# Shaping a minibinder for a bacterial immunity protein

A tyrosine stands on a loop at one edge of this site, offering an aromatic ring to pack against and nearby backbone groups to hydrogen-bond with. It belongs to the target, a bacterial Immunity protein 63 domain-containing protein, possibly shown here as a single domain. Every structure and binding effect below is predicted by computation, not measured.

Target sequence: MIFNYNDIQEMIFSYASKIGLHNSEVFLNTSASDYGYPYIEIKNNFYHLVVSERGKEVYRYTTKNIDELLYEFFSMKISTMSIKYELEHRVENQDSRRIIFSRRIYLMSAMNPEWGEKMKREVSYILSKNPYNDIS

Starting binder sequence: MALFLPKNLTFETLLVYVRAIYKNPEKAKRGLKSRMSENGEFSDYPEKRKKKIIELLEELKKEYGKPLSEEELKKLVKEILDEVLKEQ

In silico complex, binder last:
């Protein structure tokens, strides 16, 4: 079963409310913009999350699973939220990723506990390659 | 696996930094530069574009602290990105 755009929008509103985002902050984009805002396409019975930059596609995520689509959508949405949070709560002589990653995990968990656990695994993978470095 | 992709300095992300730079320029610019570096989230963003963004932000140094509206900030970020994208 493939949900339509209205169904997806309502699901997004529901999740977004759990992290304090008003509906006006999470309206779906359904076509490309000049500035690379992500948009959602439903095409050939797949969901697509797409980023285009001045007419050039730079990212496409494709899935039949609505939960995977929504996770990917919010992974992008919470990036700016987490960066903003870190800039407002910055700790000197600490790797900024400590606050950013903690905030990302917190926001995902608040929307969906399983998304929180998935984000923890993604963070762990990143840190296994690039451990925290508090000297900067 | 969605490793916080895409690793672009999108309009929305740059807007967050520019807004913060107008409030606390040295701290926010340092944060942006750190994420552009080898181990940062934006390390894969094109080097010419990173350099141009920093250059344009330095040219705006005299304007920091000015109380810009959200619409003025958006216009500024649009101008920065338009200029950056010319230099492919």
């Amino acid at each position: 079963m493939i949900f339509n755009y209205n169904d997806i929008q309502e699901m997004i509103f529901s999740y977004a409310s759990k992290i304090g985002l008003h509906n006006s902050e999470v309206f779906l984009n359904t076509s490309a913009s000049d500035y690379g805002y992500p948009y959602i396409e439903i095409k050939n019975n797949f969901y697509h999350l797409v980023v285009s930059e001045r007419g050039k596609e730079v990212y496409r995520y494709t899935t039949k699973n609505i939960d995977e689509l929504l996770y990917e959508f919010f992974s992008m949405k919470i990036s700016t939220m987490s960066i903003k949070y870190e800039l407002e709560h910055r700790v000197e002589n600490q790797d900024s990723r400590r606050i950013i990653f903690s905030r990302r995990i917190y926001l995902m968990s608040a929307m969906n506990p399983e998304w929180g656990e998935k984000m923890k695994r993604e963070v762990s993978y990143i840190l296994s390659k690039n451990p925290y470095n508090d000297i900067s | 696996m969605a490793l916080f992709l895409p690793k672009n300095l999108t309009f929305e992300t740059l807007l967050v930094y520019v807004r913060a730079i107008y409030k606390n320029p040295e701290k926010a610019k340092r944060g942006l530069k750190s994420r552009m570096s080898e181990n940062g989230e934006f390390s894969d963003y094109p080097e010419k574009r990173k350099k141009k963004i920093i250059e344009l932000l330095e040219e705006l140094k005299k304007e920091y602290g000015k109380p810009l509206s959200e619409e003025e900030l958006k216009k500024l970020v649009k101008e920065i990105l338009d200029e950056v994208l010319k230099e492919q």

That tyrosine is the target's Tyr35, and the site extends from its loop across helices bearing Thr80, Ile83 and Ile100. The binder has 88 residues and four helices. Each step mutates the parent sequence, meaning the best binder so far.

## Step 1: L81Y

Leu81, in the binder's fourth helix, only grazes the target's Tyr35. Replacing it with tyrosine is predicted to be highly beneficial, and L81Y enters the parent sequence.

The new ring packs on Tyr35, and the residue hydrogen-bonds to the target backbone at Tyr35 and Gly36. Tyrosine probably suits this loop because it combines a broad face with a hydroxyl, which leucine lacks.

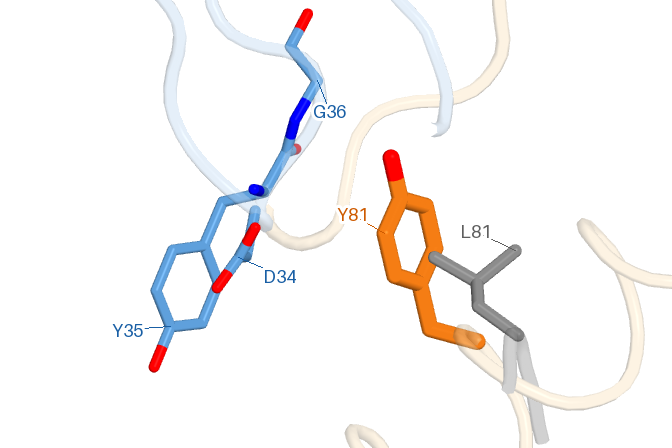
L81Y near the target's Asp34, Tyr35 and Gly36, with the old side chain gray, the new one orange and target residues blue. Only one of the repeated predictions is pictured each time, with dashes for its possible hydrogen bonds; the text counts only contacts that most of the models share.

## Step 2: T13V and G31A

The binder's Thr13, in helix 1, hydrogen-bonds to the target's Thr80, while Gly31, in helix 2, has no steady partner. With both mutations, predicted binding is stronger, and both are carried forward.

Val13 packs on the target's Ile83, and Ala31 on its Arg90. Alanine also generally stabilizes a helix better than glycine. Either mutation could account for the gain.

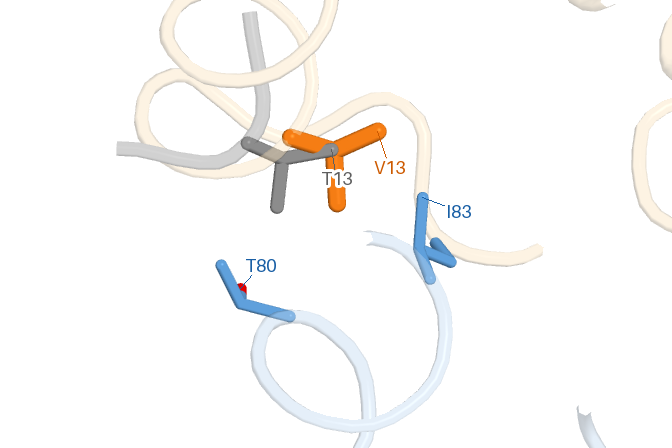
T13V beside the target's Thr80 and Ile83.

## Step 3: F11I and E41L

Phe11, in the binder's first helix, rests on the target's Tyr35 and Tyr37, and the binder's loop residue Glu41 lies against the target's Arg97. The pair is strongly disfavored by the calculation and is dropped.

Ile11 still touches both tyrosines, while Leu41 meets the target's Ile83 instead of Arg97. Losing an aromatic ring or a negative charge could each be costly.

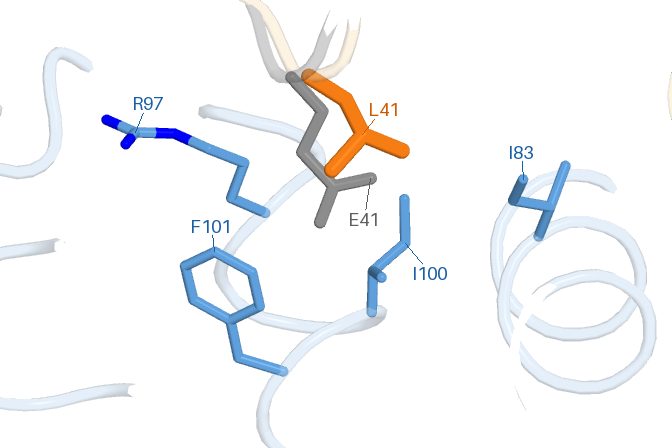
E41L among the target's Ile83, Arg97, Ile100 and Phe101.

## Step 4: E41K

Here the binder's Glu41, which touches the target's Arg97, changes alone. Lysine is predicted to impair binding, so glutamate stays.

Lys41 hardly reaches Arg97. Although the glutamate shows no salt bridge, an acid plausibly suits the neighborhood of an arginine better than another positive charge does.

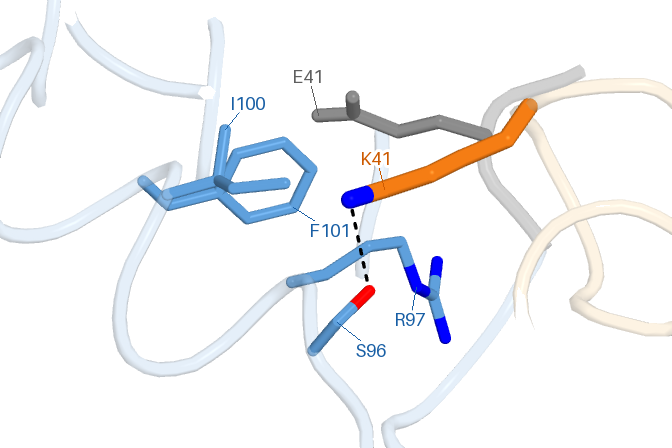
E41K with the target's Ser96, Arg97, Ile100 and Phe101.

## Step 5: F11M and V16L

Both mutations fall in the binder's first helix, where Phe11 contacts the target's Tyr35 and Tyr37 and Val16 contacts its Lys84. This variant scores far below the parent sequence.

Leu16 keeps the Lys84 contact, but Met11 only brushes Tyr37, and the binder shifts on the target. A flexible methionine may be a poor substitute for a flat ring, though leucine could share the blame.

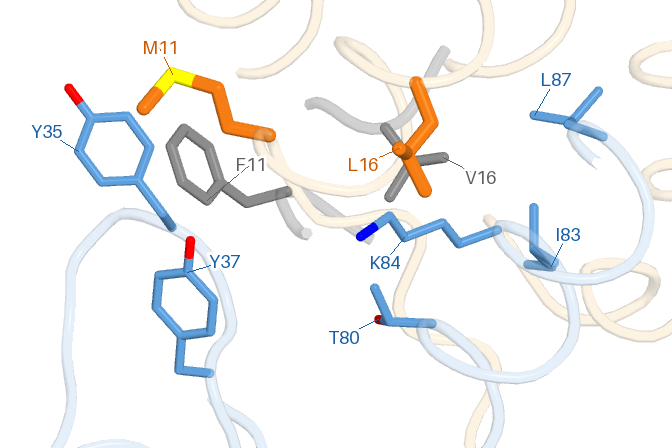
V16L and F11M with the target's Tyr35, Tyr37, Thr80, Ile83, Lys84 and Leu87.

## Step 6: V13P and E41M

In the parent sequence, Val13 sits against the target's Ile83 and Glu41 against its Arg97. Predicted binding becomes much weaker, and neither mutation is kept.

Pro13 makes only glancing contact with the target's Thr80 and Ile83, and Met41 turns to Ile83. Proline can strain a helix and methionine removes the acid, so both are plausible causes.

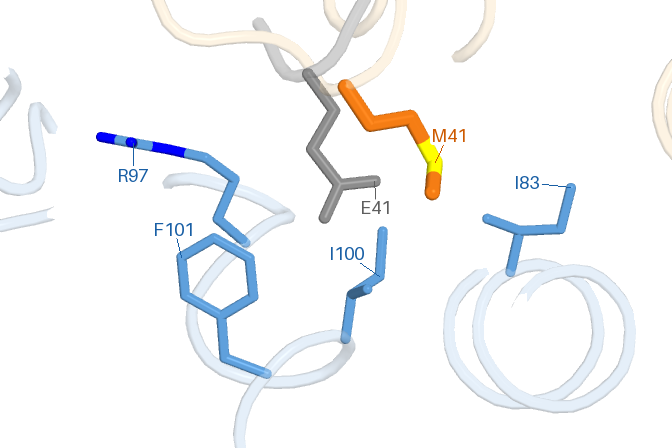
E41M near the target's Ile83, Arg97, Ile100 and Phe101.

## Step 7: E12L and D82E

The binder's Glu12, in helix 1, packs on and hydrogen-bonds to the target's Tyr37. Asp82, in helix 4, scarcely touches the target's Asp34. Together the mutations are predicted to be severely deleterious.

Glu82 gains a salt bridge to the target's Arg54, but Leu12 can only pack on Tyr37, and the binder's Tyr81 loses its hydrogen bond to the Tyr35 backbone. These losses at the tyrosine loop may outweigh the new charge pair.

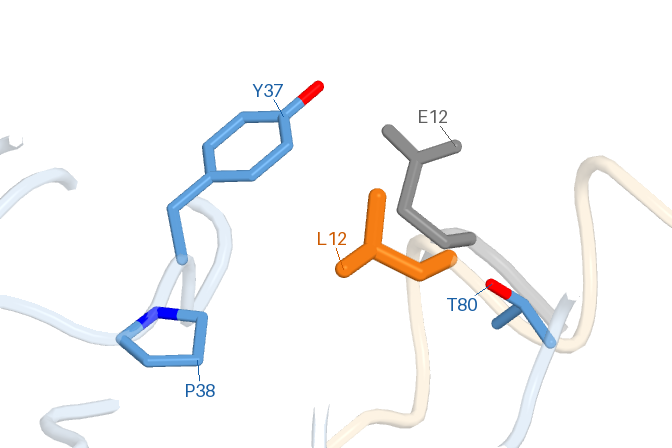
E12L beside the target's Tyr37, Pro38 and Thr80.

## Step 8: L85I

Leu85, late in the binder's fourth helix, lies against the target's Glu53 and Arg54. Isoleucine is predicted to be neutral, and the parent sequence keeps leucine.

Ile85 touches the same residues. Both side chains are aliphatic and equal in size, so they probably cover the carbon stems of these charged residues similarly.

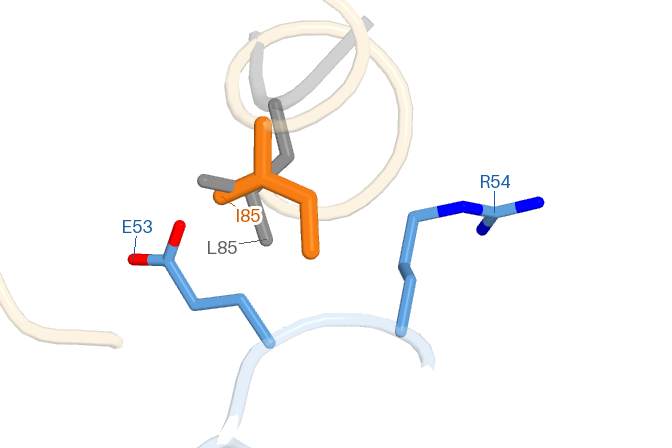
L85I against the target's Glu53 and Arg54.

## Step 9: L5K and E38N

Neither Leu5 nor Glu38, both in binder loops, has a steady contact with the target. The variant scores about level with the parent sequence and is set aside.

Lys5 packs on the target's Tyr59 and forms a salt bridge with its Glu72, while Asn38 remains unengaged. An exposed salt bridge may gain little, since water already satisfies both charges.

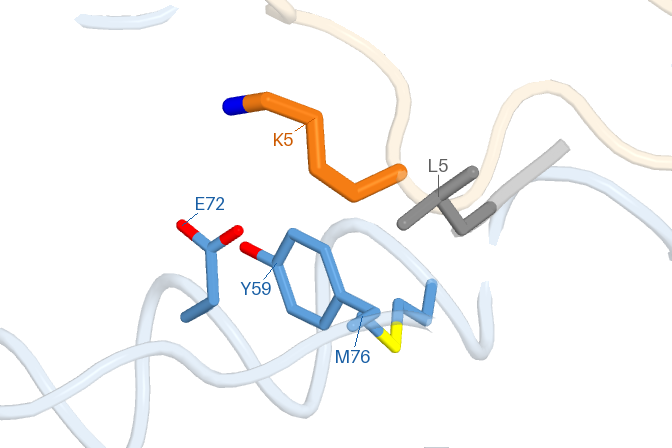
L5K with the target's Tyr59, Glu72 and Met76, the old binder overlaid on the new pose.

## Step 10: E41R and K74L

The binder's Glu41 touches the target's Arg97, whereas Lys74, in helix 4, has no lasting target contact. The calculation heavily disfavors this combination.

Arg41 barely meets the target's Ile83, Leu74 finds no partner, and the binder moves. Charge reversal near Arg97 is a likely contributor, as in step 4, but K74L may add a cost of its own.

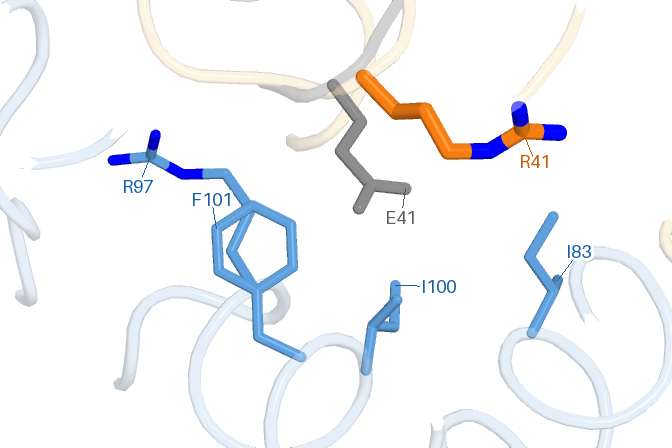
E41R amid the target's Ile83, Arg97, Ile100 and Phe101.

## Step 11: F11Y and E41P

The binder's Phe11 packs on the target's Tyr35 and Tyr37, and its Glu41 on Arg97. These mutations are predicted to impair binding greatly, leaving the parent sequence unchanged.

Tyr11 packs on Tyr35, with a hydrogen bond between their backbones, but leaves Tyr37, which also loses its hydrogen bond to the binder's Glu12. Pro41 has no steady contact. Either the disturbed tyrosine contacts or the missing acid could be responsible.

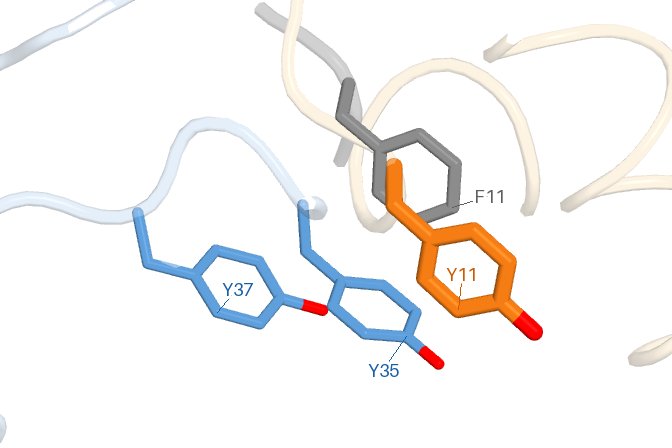
F11Y with the target's Tyr35 and Tyr37.

## Step 12: V16I and E38K

The binder's Val16 leans on the target's Lys84, and its Glu38 has no regular partner. Predicted binding is essentially unchanged, so neither mutation is adopted.

Ile16 retains Lys84 and also reaches the target's Thr80, while Lys38 stays free. Position 16 seems to have room for an extra carbon, and position 38 appears indifferent to charge.

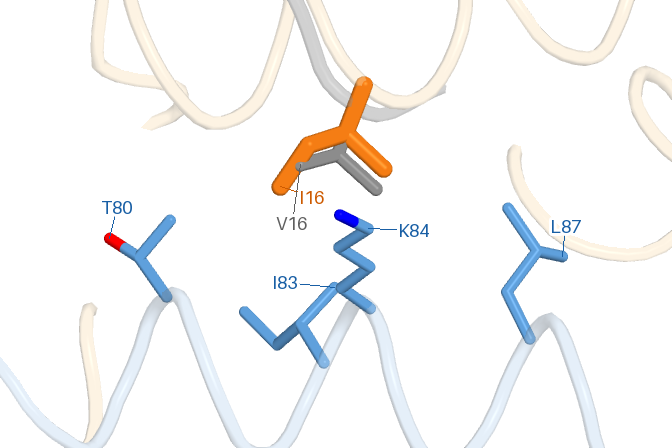
V16I near the target's Thr80, Ile83, Lys84 and Leu87.

## Step 13: F11Y and E12Q

These binder neighbors both touch the target's Tyr37, with Glu12 hydrogen-bonding to it and Phe11 also reaching Tyr35. The double mutant scores far below the parent sequence.

Both new residues keep their packing, but Gln12 makes no hydrogen bond to Tyr37, the binder shifts, and its Tyr81 lets go of the Tyr35 backbone. This region appears sensitive even to conservative changes, though their separate effects are unknown.

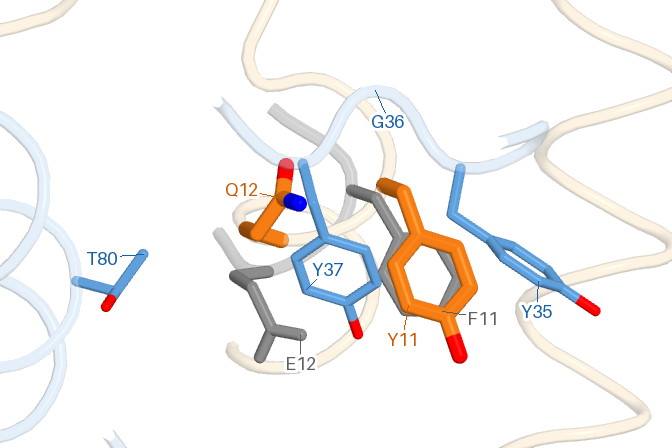
E12Q and F11Y beside the target's Tyr35, Gly36, Tyr37 and Thr80.

## Step 14: V13T and R35Q

The binder's Val13 packs on the target's Ile83, and its Arg35, in helix 2, on Ile100. The pair is predicted to improve binding, and both mutations join the parent sequence, returning position 13 to its starting residue.

Thr13 hydrogen-bonds to the target's Thr80 while still touching Ile83, and Gln35 hydrogen-bonds to its Ser96. Removing a positive charge near the target's Arg90 and Arg97 may also help. The credit cannot be divided between the mutations.

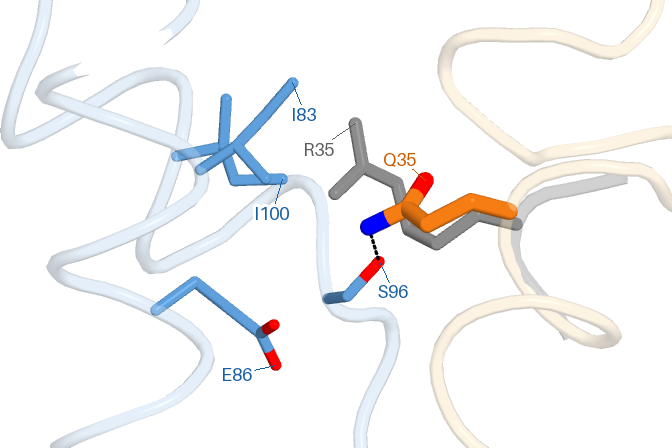
R35Q with the target's Ile83, Glu86, Ser96 and Ile100.

## Step 15: V16G

The binder's Val16 still rests on the target's Lys84. With glycine there, predicted binding is far weaker, and valine is retained.

Gly16 makes no steady contact, and the binder's Thr13 loses both Thr80 and Ile83. Removing the side chain probably leaves a gap and loosens helix 1, whereas isoleucine, tolerated in step 12, preserves the packing.

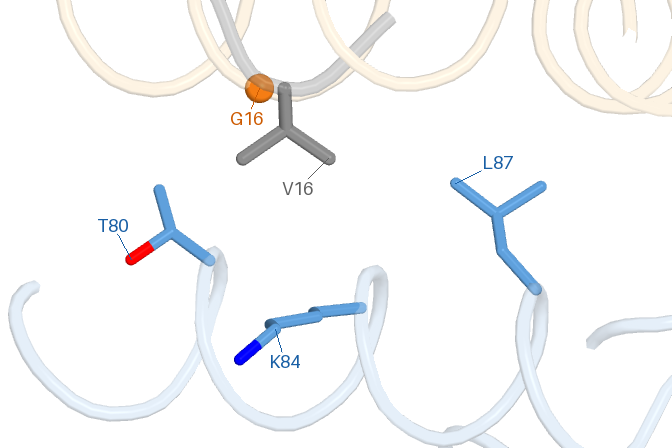
V16G beside the target's Thr80, Lys84 and Leu87.

## Step 16: L85F

The binder's Leu85 spans the target's Glu53 and Arg54. Phenylalanine is strongly disfavored by the calculation, so leucine remains.

Phe85 touches Glu53 but not Arg54, and the binder's Lys78 loses contact with the target's Asp34. Since isoleucine is tolerated here, the ring's bulk or flat shape is the likely problem.

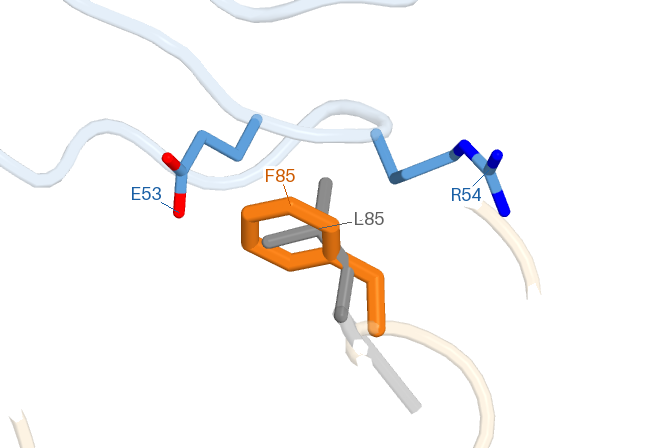
L85F against the target's Glu53 and Arg54.

## The final design

The best design comes from step 14 and differs from the start by G31A, R35Q and L81Y. It scores far above the starting binder, and its interface is predicted with confidence.

Final binder sequence: MALFLPKNLTFETLLVYVRAIYKNPEKAKRALKSQMSENGEFSDYPEKRKKKIIELLEELKKEYGKPLSEEELKKLVKEIYDEVLKEQ

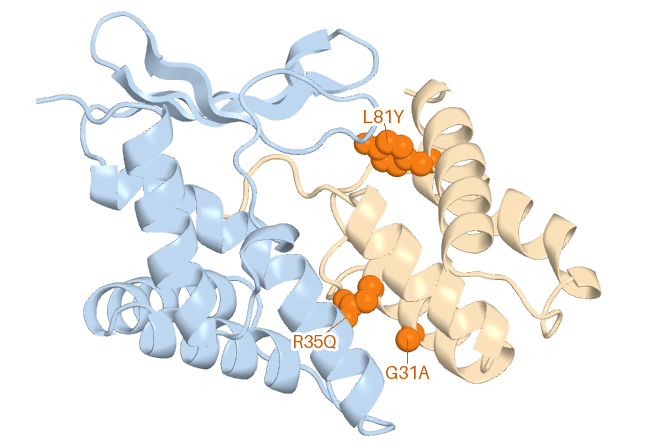
The whole final complex, with the target pale blue, the binder pale orange and side chains that differ from the start as orange spheres.

## What this target wants

The predictions favor a close fit around the target's Tyr35 and Tyr37. Tyrosine at binder position 81, supplying packing and a hydrogen bond to the loop backbone, is the best-supported gain. Phe11 and Glu12 also appear worth keeping, although neither is mutated alone.

Along the target's Thr80, Ile83, Lys84 and Leu87, the modelled binder uses threonine at 13, valine or isoleucine at 16, and its original Tyr17. Alanine at 31 against the target's Arg90 and glutamine at 35 toward its Ser96 each belong to a favored pair. Position 41 does best as glutamate, and position 85 as leucine or isoleucine.

The calculations argue against glycine at 16, phenylalanine at 85 and a positive charge at 41. They also give no reason to add peripheral salt bridges, especially at the expense of hydrogen bonds to the tyrosine loop.